Researcher: A tryptophan on a strand marks this site on a bacterial DUF4433 domain-containing protein. Our minibinder has 70 residues.

Target: MTPRLFHVSENAGIARFDPRPSPSTDAGVIGTAVWALAEPFLPNYLLPRDCPRICFRAKDSTTERDRERFLGAARHVVAFEAAWLDQVRSARLALYEMPPETFTDALPEAGYWISRESVTPLGMTRIDDCLAALTAAGAEVRVVQDFWPLCDAVAGSSLRFSIIRKGNAAPRKA

Starting binder: MDEGELAFVQMLLYEYFNGGDDDILVSEDELEAVKKIVRDFYRRLGREIVFKEYKDENGVVVKVEYRIVN

The two are predicted to dock like this:
């Protein structure tokens, strides 16, 4: 069963997605693709691009202790630091649903799908309230005062996790 | 060589290694899947890629570097 596929962008004016080179194509040989994200991973991206975030959920090998410690009743957690709350509240995102026909499942563990062909989205939804979008997508949102204690605890856990843009978080405290 | 696969491999190298813009840290199963995709790609080109993991004081991988050899 092919999942629903999405592309999240701060640009609401995209009519068609054309294959693009990777930002890191400094080696002189350039490949191109259109990127999409499988629906279960969408909550990890419903924040401003630069917002550092700690995203986690259970996987088959997650211990009961870690499930109880980190998740409780939650099925998917997205956490970010309080210093980013104003930017999160003011962010505007465009959520494009992508037709699946030309996509292949390139990295199931991260939900990355690629198409070698240009793609016209099935539709676009404006997101003017990231917090509402996160909860509607099934995430428990956690706003933390200090990014690093949770980051370190999650990184040492048995969870499935993605910690994104951690270099943008406030510096560790002495 | 598949141009879409090349773009994907180059994105993976950027995102997951050498501290790309995302500055990402992921669970071990995801990191190993990425390493396998990238390693398999270069081996089809007759090349080898090696990885070096850097861990913090708690044993958590915080950076992975790569080098393409041959």
């Amino acid at each position: 069963m092919t999942p629903r596929l999405f592309h999240v962008s701060e640009n609401a004016g995209i009519a068609r997605f054309d294959p693009r080179p990777s930002p890191s194509t400094d080696a002189g040989v350039i490949g191109t693709a259109v990127w999409a994200l499988a629906e279960p991973f969408l909550p990890n991206y419903l924040l401003p691009r630069d917002c550092p975030r700690i995203c986690f959920r259970a996987k088959d090998s997650t211990t009961e202790r870690d499930r109880e410690r980190f998740l409780g009743a939650a099925r998917h957690v997205v956490a970010f630091e309080a210093a980013w709350l104003d930017q999160v509240r003011s962010a505007r995102l465009a959520l494009y649903e992508m037709p699946p026909e030309t996509f292949t499942d390139a990295l199931p563990e991260a939900g990355y799908w690629i198409s070698r062909e240009s793609v016209t989205p099935l539709g676009m939804t404006r997101i003017d309230d990231c917090l509402a979008a996160l909860t509607a997508a099934g995430a428990e949102v956690r706003v933390v005062q200090d990014f690093w204690p949770l980051c370190d605890a999650v990184a040492g856990s048995s969870l499935r996790f993605s910690i994104i843009r951690k270099g943008n978080a406030a510096p560790r405290k002495a | 060589m598949d141009e879409g696969e090349l773009a994907f491999v180059q994105m993976l190298l950027y995102e997951y290694f050498n501290g790309g813009d995302d500055d990402i840290l992921v669970s071990e199963d995801e990191l190993e899947a990425v390493k396998k995709i990238v390693r398999d790609f270069y081996r089809r080109l007759g090349r080898e890629i090696v990885f070096k993991e850097y861990k913090d004081e708690n044993g958590v991988v915080v950076k992975v570097e790569y080098r393409i050899v041959n």

Modeller: Every structure and outcome here is a computational prediction, not an assay result. The binder's first helix lies against target W35, and the following loop pairs with the target's 160s strand.

Researcher: What is the expected effect of V26Y with V60S?

Modeller: Much weaker predicted binding. Binder loop residues V26 and V60 pack against target S162 and A155, but the variant finds no reliable pose. Either substitution could be responsible.

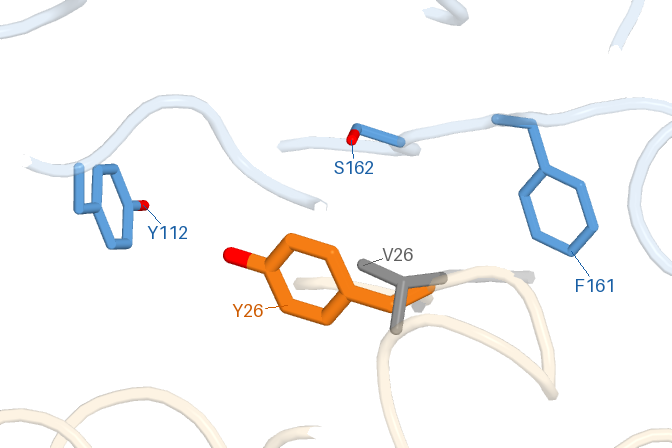
V26Y near target Y112, F161 and S162, with the old side chain gray, the new orange and target residues blue. Here and below, any dashes link polar atoms that lie close in one sampled model; some don't hold up in repeat predictions, and the text doesn't count them.

Researcher: Is binding better after A7E?

Modeller: No, it's predicted to be worse. In the first helix, alanine touches target G31 and T32, while glutamate keeps only G31. Space probably runs short against this loop.

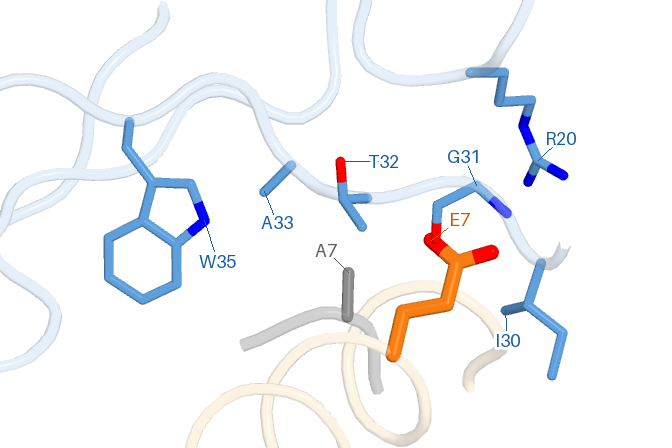
A7E near target G31, T32 and A33.

Researcher: Are E5H and L6Q likely to make the binder stickier?

Modeller: No, likely about the same, so neither is kept. Binder position 5 only grazes the target either way. Q6 holds target V29 but loses G31, perhaps offset by new packing elsewhere.

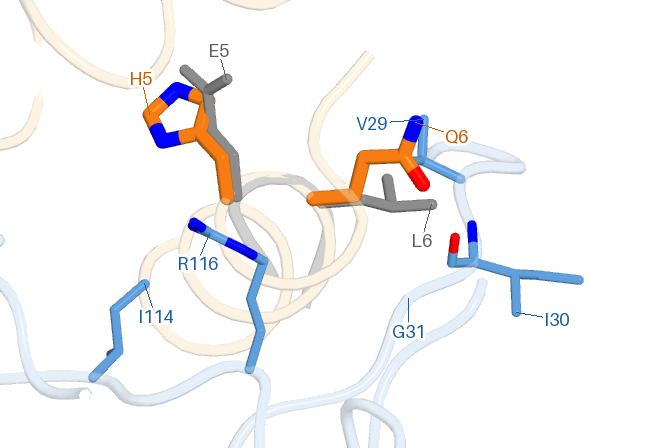
L6Q and E5H near target V29, G31 and I114.

Researcher: What should E3D, Q10L, D22E and L25K do?

Modeller: They're expected to weaken binding sharply, leaving no dependable pose. Leucine cannot make Q10's side-chain hydrogen bond to target V29's backbone, and K25 puts positive charge beside target K166. Both are plausible culprits.

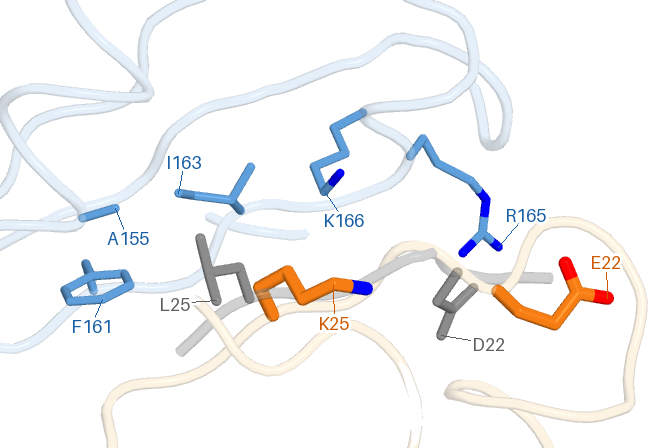
L25K and D22E near target I163, R165 and K166.

Researcher: Does binding improve with D2Y and V26I?

Modeller: No, it's predicted to be far worse. Tyrosine forfeits D2's salt bridge to target R116. I26 still meets target S162, but neighboring binder S27 loses a hydrogen bond to target F161.

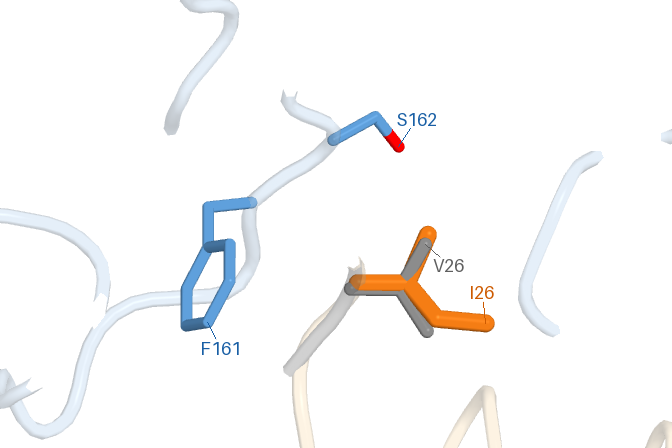
V26I beside target F161 and S162.

Researcher: Stickier with A7E, Q10E, Y14Q and L25T?

Modeller: Likely much less sticky. E7 moves to target P19, R20 and A33, while binder positions 10 and 14 lose steady contact, suggesting a displaced helix. T25 keeps its backbone bond to target I163.

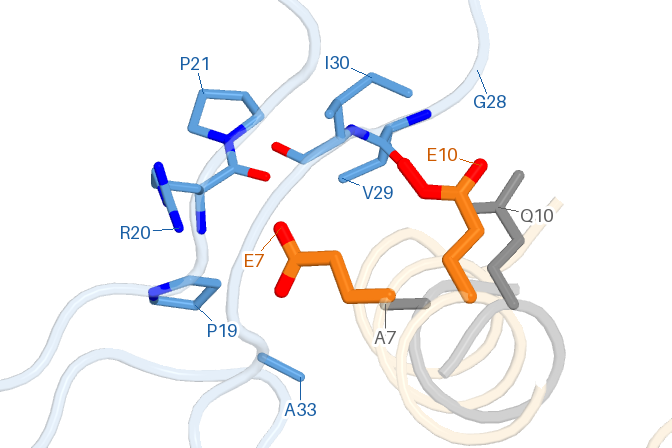
A7E and Q10E near target P19, R20 and V29.

Researcher: What do you expect from F8K with Y16M?

Modeller: A large predicted loss, with no convincing pose. Binder F8 nestles among target W35, A106, L107, Y112 and I114, and Y16 touches that same Y112. Burying lysine's charge in this greasy patch is probably costly.

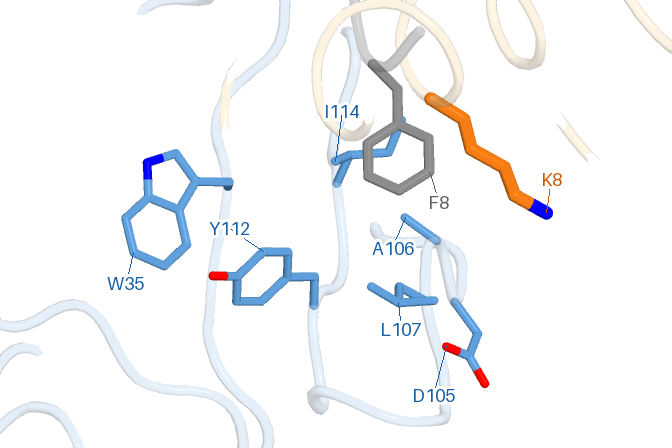
F8K near target W35, L107 and Y112.

Researcher: Is binding better after E30Y and A33Y?

Modeller: No, far worse in the model. In the second helix, Y30 loses target E109, while Y33 reaches target L107 and binder V34 loses it. Two large rings may crowd this edge.

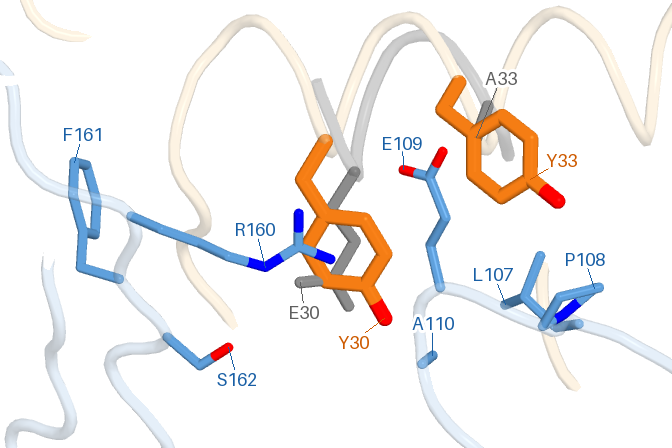
E30Y and A33Y near target L107, E109 and A110.

Researcher: Is S27D likely to make it stickier?

Modeller: Yes, likely stickier, and it becomes the current lead. This loop position keeps its hydrogen bonds to target F161 and adds a salt bridge to target K59. That charge pairing apparently outweighs binder D29 losing its bridge to target R160.

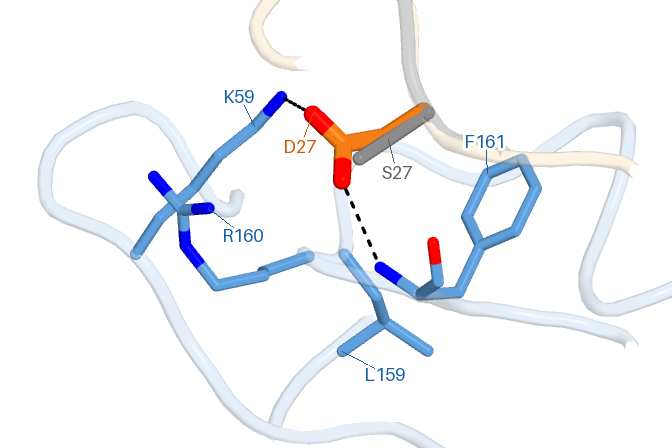
S27D near target K59, R160 and F161.

Researcher: What is the expected effect of A7G, F8M, Q10E and D22L?

Modeller: Much weaker predicted binding, with no settled pose. Glycine may loosen the helix, and glutamate lacks the amide through which Q10 can donate hydrogen bonds to target S22 and V29. This round cannot separate the causes.

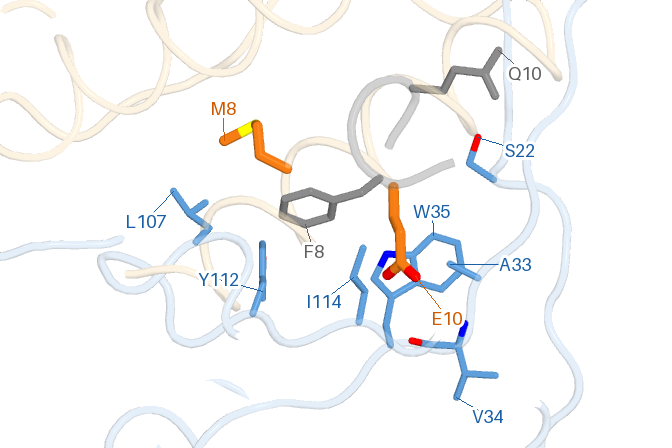
Q10E and F8M laid onto the earlier design's pose, near target S22, W35 and Y112.

Researcher: Any better after M1K and L25V?

Modeller: No, predicted worse. V25 keeps leucine's contacts with target I163 and K166. K1, however, brushes target R116, and binder D2's salt bridge there disappears, possibly through repulsion between the positive charges.

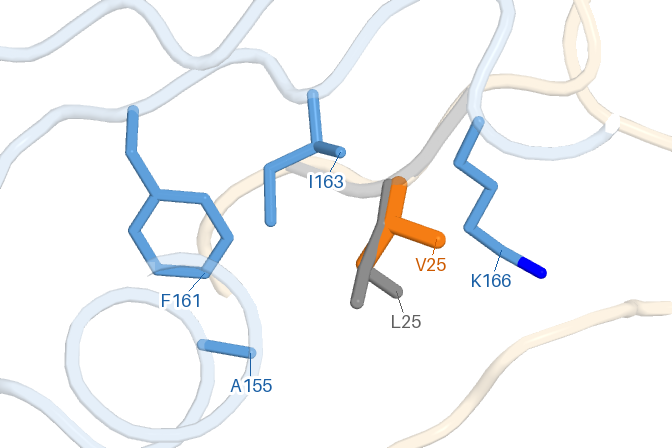
L25V near target I163 and K166.

Researcher: Do F8L and M11F make it stickier?

Modeller: Yes, likely stickier, and both join the current lead. L8 keeps only target W35 and A106, while F11 takes over methionine's packing against target W35 and Y112. A ring may fit that aromatic pair better, with leucine making room, but neither substitution is tested alone.

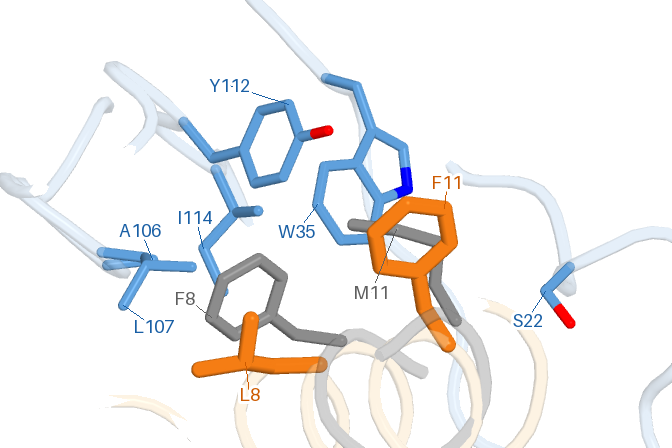
F8L and M11F near target W35, A106 and Y112.

Researcher: What should N18S, I24T, V26S and I37A do?

Modeller: They're expected to enhance binding, and all are carried forward. S18 makes no steady contact, and the others only skim the target, with position 26 loosening from target S162. Elsewhere, binder L12 gains target Y112 and binder E15 a salt bridge to target R165. Smaller side chains may let the binder settle differently.

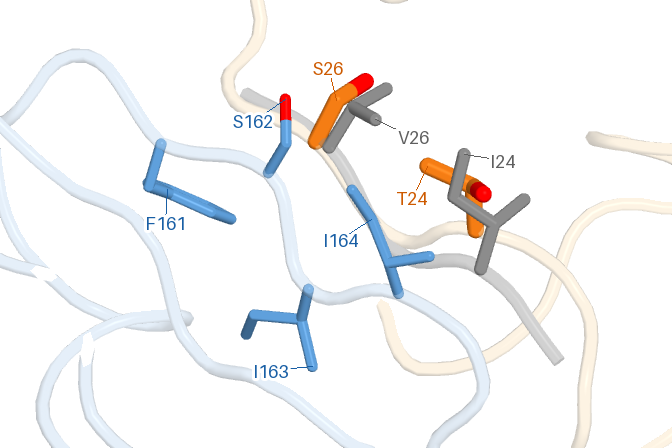
V26S and I24T near target S162, I163 and I164.

Researcher: Is binding better after G4D, D29E, A33R and V60H?

Modeller: No, it's predicted to be far worse. E29 keeps the bridge to target K59, and R33 adds one to target E109. But H60 loses target A155, and as D4 meets target R116, binder D2's bridge passes to binder E3. Binder A7 also loses target S22 and T32. These contacts don't readily explain so large a drop.

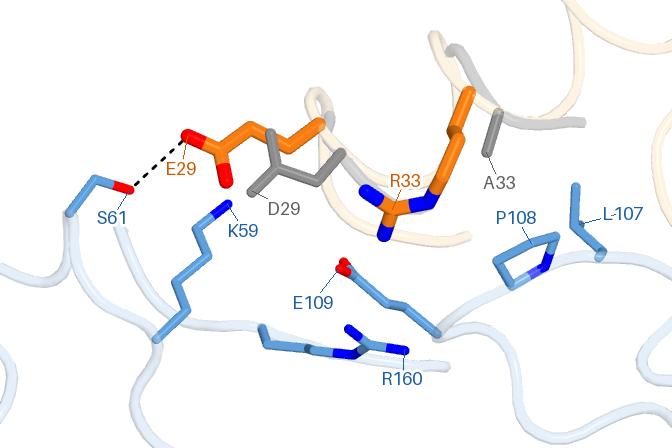
D29E and A33R near target K59, S61 and E109.

Researcher: Stickier with A7R and D21Y?

Modeller: Likely much less sticky. Y21 preserves the backbone bonds to target K166 and G167. R7 trades target S22, G31 and T32 for P21, and binder Q10 loses its bond to G31, again suggesting little room at position 7.

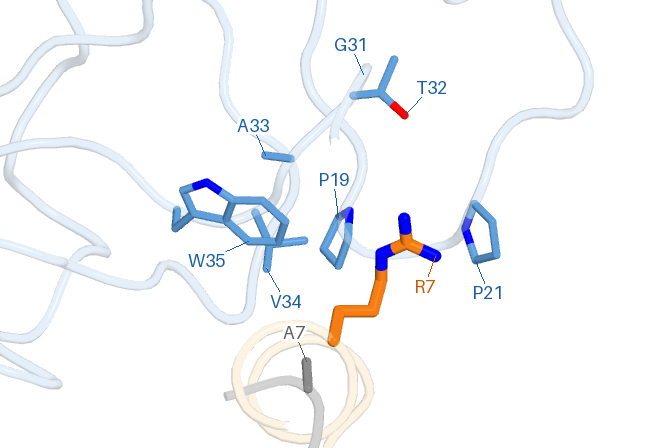
A7R near target P21, G31 and T32.

Researcher: What is the expected effect of L6D, F11V, L25P and A33I?

Modeller: Greatly diminished binding is predicted, and no pose is trustworthy. Aspartate brings charge to target V29 and I30, valine removes the ring beside target W35, and proline has no backbone NH for pairing with target I163. Any could contribute.

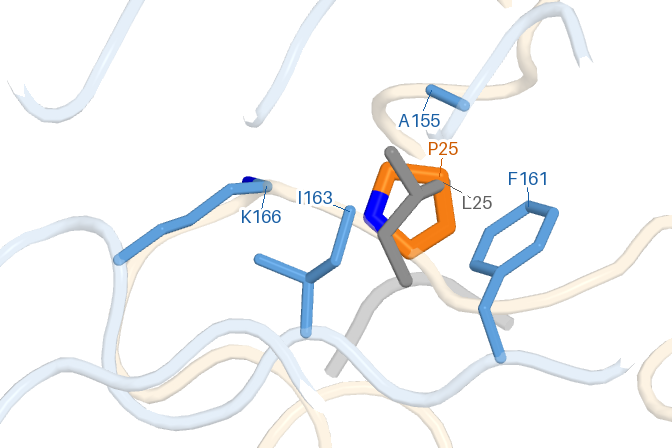
L25P laid onto the earlier design's pose, near target I163 and K166.

Researcher: Which design comes out best?

Modeller: The one carrying F8L, M11F, N18S, I24T, V26S, S27D and I37A. It has a confidently modelled interface and far better predicted binding than the start.

Final binder: MDEGELALVQFLLYEYFSGGDDDTLSDEDELEAVKKAVRDFYRRLGREIVFKEYKDENGVVVKVEYRIVN

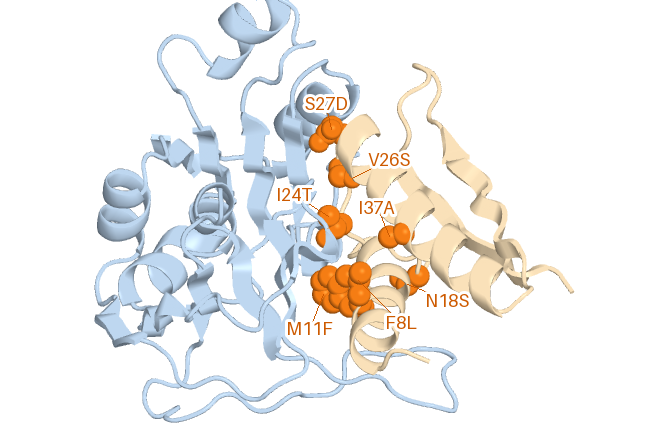
The final complex, with the target pale blue, the binder pale orange and changed side chains as orange spheres.

Researcher: What does this target want from a binder?

Modeller: The predictions favor hydrophobic side chains over target W35 and Y112, best seen with binder L8 and F11 together. Along that helix, they favor a small residue at 7 and Q10 for hydrogen bonding to the target's loop. The binder's loop pairs its backbone with target I163 and F161 through L25 and D27. Acidic binder residues meet the target's positive charges: D27 and D29 at K59, D2 at R116, and E15 at R165.

The predictions argue against long side chains at binder position 7. They also disfavor charge at 8, extra bulk at 26, 30 and 33, and replacing L25, though those warnings all come from combined substitutions.